Interviewer: What is the target?

Designer: A glutaredoxin from Spirochaetales, or possibly one domain of it. The site spans an exposed strand edge, a long loop and neighbouring helices.

Interviewer: The target sequence is MSVTLILNGGIKSCCSVTPTEVVKNSVRSWLPEEVELKVIDITNEPYELSGLAATAEKYFKEKVYPLVYVKDQLAMIGGVPNKKELLGMVKGEIEFGITEKDIVEAAKSLGYAE

The starting minibinder, 63 residues long, is FLRIQRVKKNGKYILLVILREGDETKVLAIYEDDGKIIKKEEITKKMTEEEIEDFVAYLLDNN

A model of the two together, with the target as the first chain:
């Protein structure tokens, strides 16, 4: 059981940035100890996106961060789920999973693709 | 600000797409049943980050 966060310097809002370490500590505090948490900040180390994340980056560029995986499935692009959502995904109470079709549909609907 | 997530409740999928540019937020909700899109909702209006989170919570609780 794992949760992976891929961040680009933290979580940014219009007026502030929550640093990566703060995000990590908050999410760690939500998750049971048996759940592995992996946090990657691409400003601190090289990381090459692959699969669905690379597809999303093609359309949306830097807006894809943060990327969130639960059980090695891409659960959210552009944000970190709140505590309730993340726990629900981990416990299997919320079914999730972004597909390539979802990414392409979002890109078309938002004008990033034809 | 971009947010994309896909969740399944009661055998149906919801693709939630939120794009905020400046003060305006576009929210797209695409509902699928058995691989087919059965409903699309699109709203463009001014929303705070708190209002966006409340809307997401509402969708997740009521679908």

How do we judge edits to it?

Designer: Each step is compared with the template, the best design so far. All structures and effects on binding come from computation, not experiment. Edited residues belong to the binder, and the residues they touch belong to the target.

Interviewer: We begin with R3K, Y13W and D61N. On the first strand, R3 rests on M76 and pairs with E85. Y13, on the second, has no stable contact, and D61, on the helix, pairs with K84. Can I order these without worrying about losing binding?

Designer: Yes, binding is predicted to improve, and this becomes the template. K3 keeps M76, both salt bridges go, and W13 lies against E95, F96 and G97. The broad indole covering that loop may explain the gain, though the edits aren't tested separately.

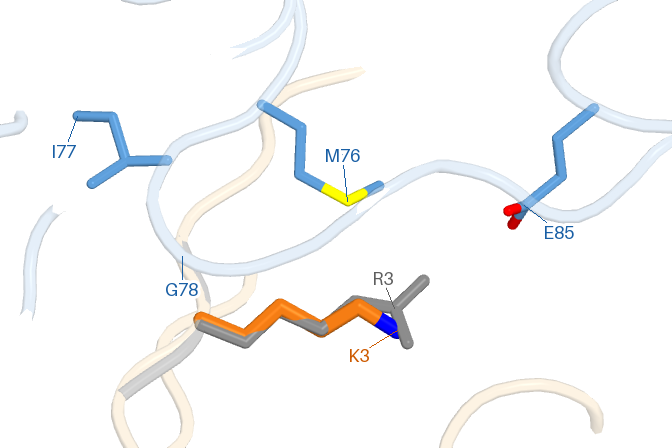
R3K near target M76 and E85, with the old side chain gray, the new one orange and target residues blue. Only one of the repeated predictions is pictured each time, with dashes for its possible hydrogen bonds; the description keeps to bonds found in a majority of the models.

Interviewer: Now L2A, K8R and E21R. L2 sits against F60 and K63, K8 lies on E95 with a backbone hydrogen bond, and E21 grazes K63 and Y112. Would these tighten or loosen the grip?

Designer: Loosen it greatly, by prediction. R8 adds a salt bridge to E95, but R21 finds no partner and A2 only skims the surface. Alanine is probably too small to cover F60.

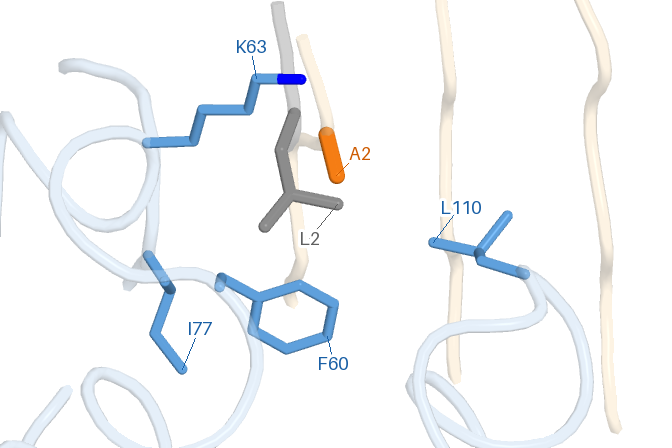
L2A beside target F60, K63, I77 and L110.

Interviewer: Take I4V, L15I and L28R. I4 contacts F60 and I77, bonding to I77's backbone. L15 touches D102, and L28 brushes S109. Is the effect on affinity positive, negative or null?

Designer: Negative, in the model. I15 keeps D102 and R28 settles on S109, but the shorter V4 no longer reaches F60. The binder's K40 also loses its salt bridge to target E105. Either loss could matter.

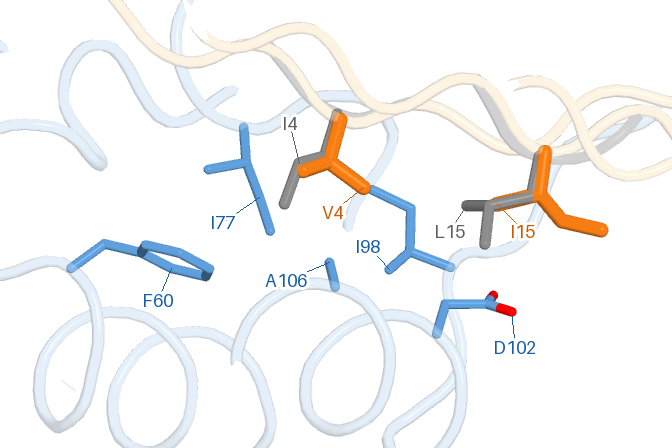
I4V and L15I with target F60, I77 and D102.

Interviewer: State how L2I, K3P and K8L alter the interaction. The old residues touch F60 and K63, M76, and E95, respectively.

Designer: The predicted interaction is sharply diminished. I2 and L8 keep those contacts, and I2 adds Y112, while P3 leaves M76 for G78. I suspect proline, whose ring restricts the backbone and suits strands poorly.

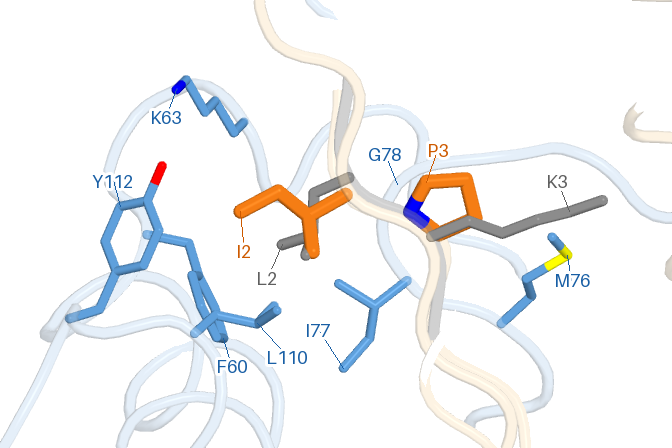
L2I and K3P near target F60, K63, M76 and G78.

Interviewer: W13 covers E95 through G97, while E49, on the helix, grazes S13 and C14. Are W13K and E49L safe to order?

Designer: No, predicted binding drops. K13 forms a salt bridge with E95 but gives up the loop packing, and L49 has no lasting contact. The binder's R6 also loses its hydrogen bonds to target G97, so the indole may help seat that whole stretch.

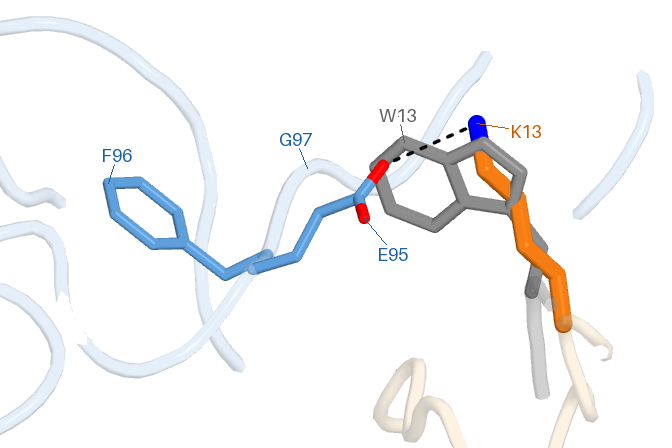
W13K beside target E95, F96 and G97.

Interviewer: K3 and Q5 both lean on M76, and I37, on the fourth strand, makes no regular contact. Would K3R, Q5R and I37V tighten or loosen the grip?

Designer: Neither, the model suggests, so the template stays. Both arginines keep M76. R3 adds a hydrogen bond to G78's backbone, R5 pairs with E85, and V37 remains clear. Exposed polar contacts may gain little because they compete with water.

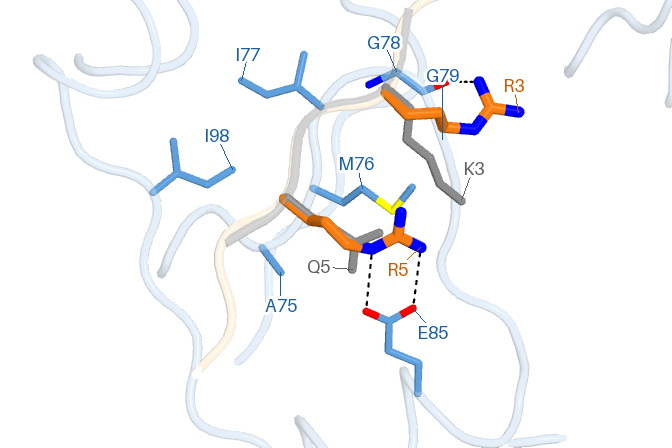
K3R and Q5R around target M76, G78 and E85.

Interviewer: What sign does the effect of L2D with L19I take? L2 lies on F60 and K63, and L19, on the second strand, lies on L110.

Designer: Strongly negative for computed affinity. I19 still meets L110, but D2 loses both partners, and the binder's K26 slips off target L110. A short, charged carboxylate is probably a poor cover for F60's nonpolar ring.

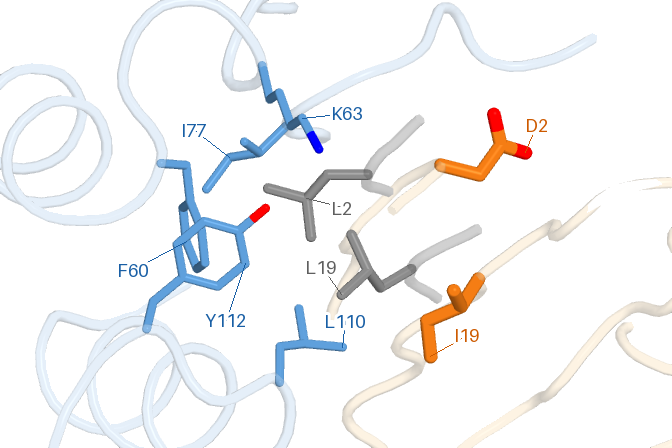
L2D and L19I with target F60, K63 and L110.

Interviewer: How do L2I and W13F alter the interaction, given L2's hold on F60 and K63 and W13's on E95 through G97?

Designer: It is diminished in the prediction. I2 keeps its partners and adds L110 and Y112, while F13 loses G97. The smaller ring may be responsible, or isoleucine's branching may fit less well despite the added contacts.

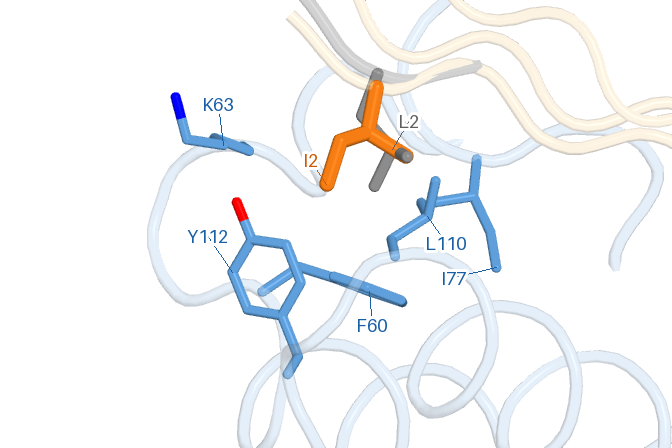
L2I among target F60, K63, L110 and Y112.

Interviewer: Q5 rests on M76, and K40, on the fourth strand, pairs with E105. Can I order Q5F and K40R without losing binding?

Designer: Yes, binding is expected to improve, and both edits enter the template. F5 stays on M76, while R40 keeps the salt bridge and adds a hydrogen bond to S109. Aromatic rings pack well on methionine, and arginine offers more hydrogen-bond donors, so either could help.

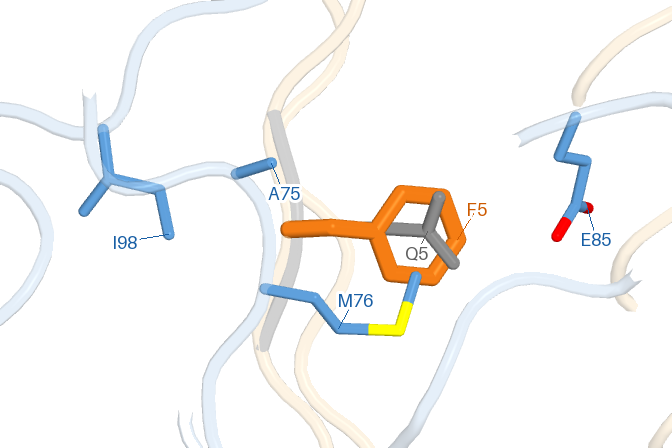
Q5F next to target M76 and E85.

Interviewer: In this template K3 touches M76, and W13 touches E95 and F96. Would K3P with W13F tighten or loosen the grip?

Designer: Loosen it a great deal, as modelled. P3 scarcely meets M76, F13 keeps only E95, and the binder's I4 stops packing against target I77. Both designs with P3 fall far, which suggests proline disturbs this strand's fit.

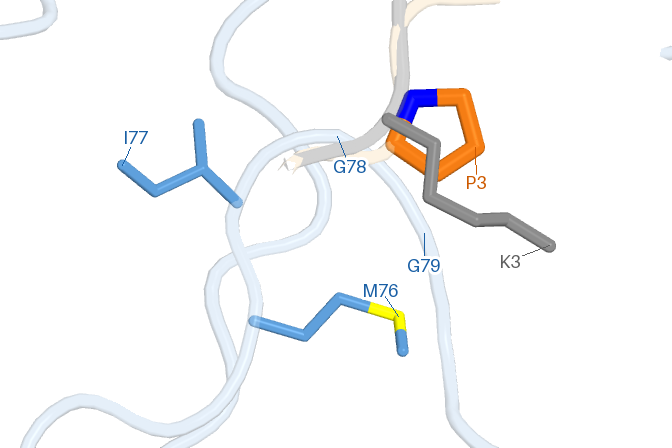
K3P beside target M76, I77, G78 and G79.

Interviewer: Consider I4V and L19V, where I4 contacts F60 and I77, and L19 contacts L110. Positive, negative or null?

Designer: Negative for predicted affinity. V19 retains L110 and V4 retains I77, but F60 is again out of reach. That repeated loss suggests position 4 needs isoleucine's extra carbon, though shortening L19 may contribute.

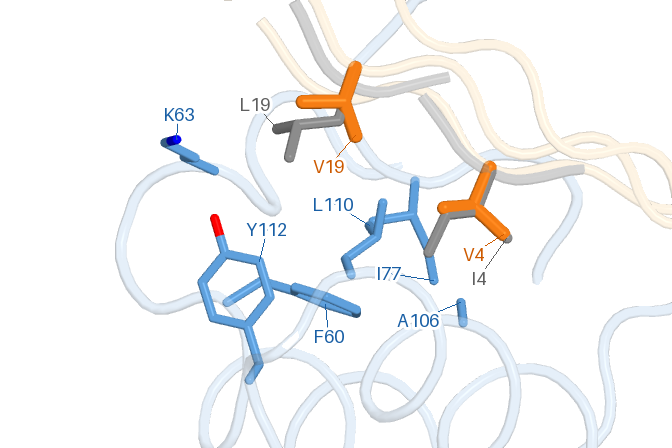
I4V and L19V with target F60, I77 and L110.

Interviewer: State what W13E and L19K do to the interaction. W13 lies on E95 and F96, and L19 on L110.

Designer: They diminish it severely in the model. E13 makes no stable contact, and the binder's R6 loses target I98 and a hydrogen bond to G97. K19 touches L110 and Y112. Target E95 may repel the glutamate, while lysine brings charge to a nonpolar patch.

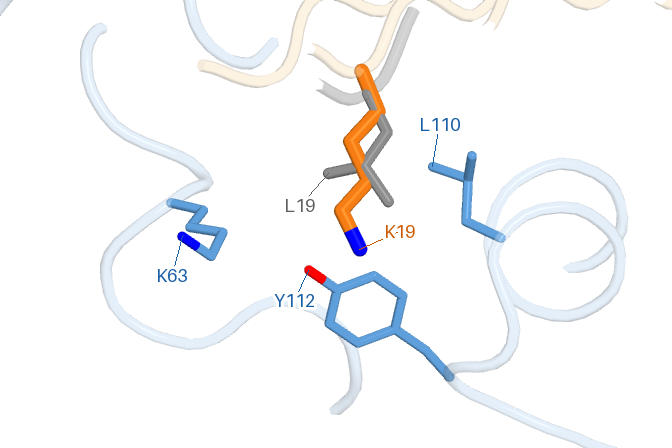
L19K near target K63, L110 and Y112.

Interviewer: F5 rests on M76, L15 on D102, and K26, from the third strand, on L110. Could I safely order F5R, L15A and K26D?

Designer: No, modelled binding drops. R5 keeps M76 and pairs with E85, and D26 keeps L110, but A15 hardly reaches D102. The binder's I4, V17 and I30 lose target F60, L110 and E105, respectively. That widespread loosening probably outweighs the new salt bridge.

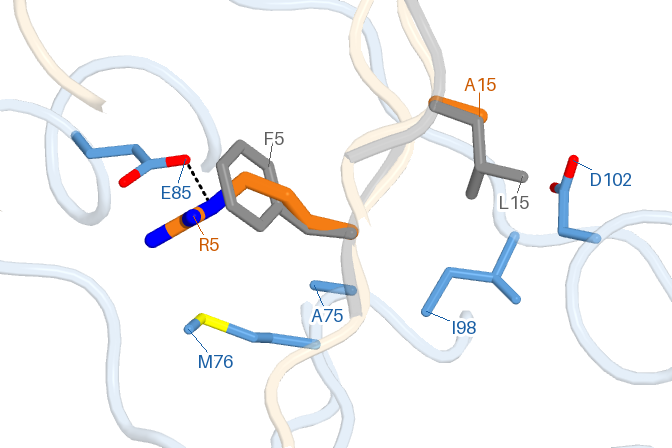
F5R and L15A with target M76, E85 and D102.

Interviewer: K8 lies along E95, while I37 and N61 have no regular partners. Would K8R, I37V and N61D tighten or loosen things?

Designer: Neither, by prediction, so they aren't kept. R8 retains the backbone bond and adds a salt bridge to E95, while V37 and D61 stay clear. Again, an added charge pair brings no evident benefit.

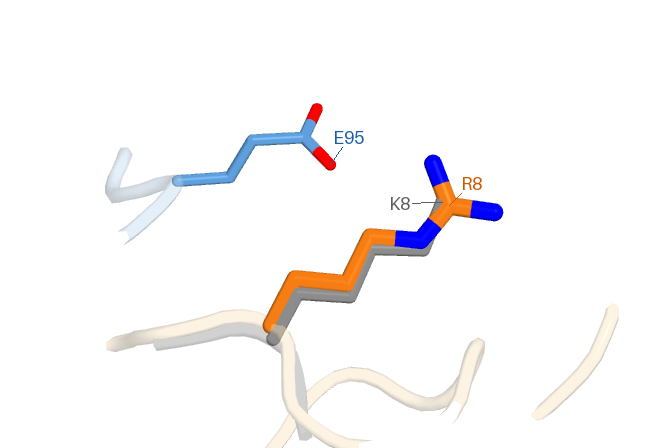
K8R beside target E95.

Interviewer: F1, at the binder's tip, has no settled contact, and K8 has its packing and backbone bond with E95. Is the effect of F1S and K8L positive, negative or null?

Designer: Positive for computed affinity, making this the template. S1 brushes K63, and L8 keeps both interactions with E95. The contacts don't explain the gain, but position 8 apparently needs no charge. The earlier fall with K8L probably came from its companion edits.

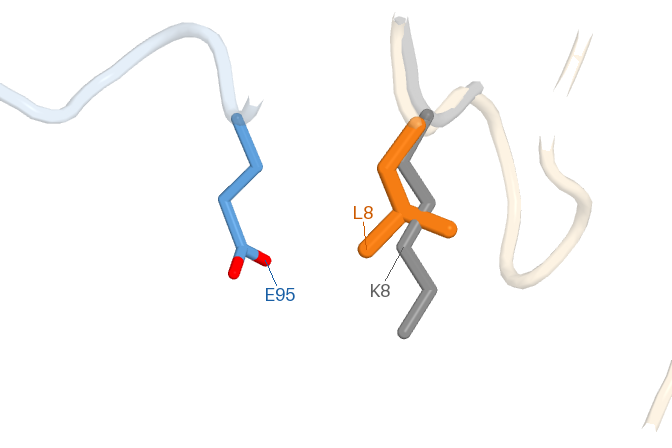
K8L beside target E95.

Interviewer: K26 leans on L110, and D34 sits in a loop without a stable contact. How do K26R and D34G alter the interaction?

Designer: They leave it essentially unaltered in the prediction, and the template stands. R26 keeps L110 and hydrogen-bonds to S109's backbone, while G34 gains no partner. That extra bond may be too exposed to matter.

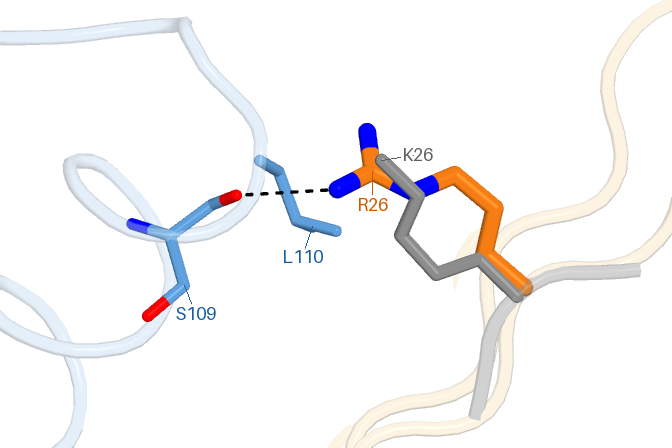
K26R near target S109 and L110.

Interviewer: Which design comes out best overall?

Designer: The one carrying F1S, R3K, Q5F, K8L, Y13W, K40R and D61N. It is predicted to bind far better than the start, with a confidently modelled interface.

Its sequence is SLKIFRVLKNGKWILLVILREGDETKVLAIYEDDGKIIKREEITKKMTEEEIEDFVAYLLNNN

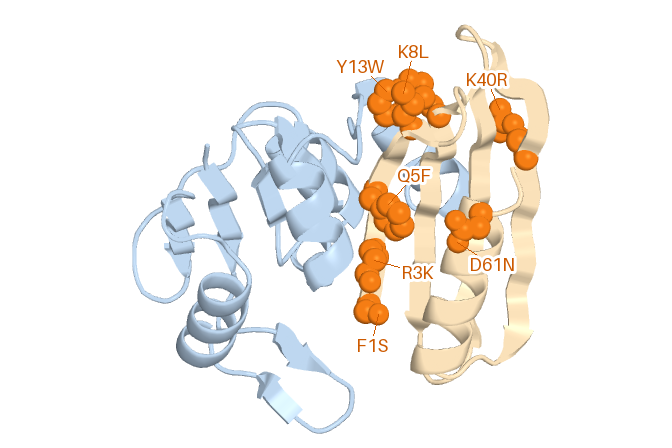
The whole final complex, with the target pale blue, the binder pale orange and side chains that differ from the start as orange spheres.

Interviewer: So what does this target want from a binder?

Designer: The predictions favor a first strand whose backbone bonds to target I77, G97 and E95 through binder positions 4, 6 and 8. They favor leucine at 2 and isoleucine at 4 against target F60, phenylalanine at 5 on M76, and tryptophan at 13 over E95 and F96. In the best design, binder V17 and L19 cover target L110, L15 rests on D102, and arginines at 6 and 40 pair with D102 and E105.

Since the edits come in groups, individual preferences remain inferences. Still, the predictions argue against proline at 3, smaller side chains at 2, 4, 13 or 15, and charge at 2, 13 or 19. They favor preserving nonpolar packing over adding exposed salt bridges.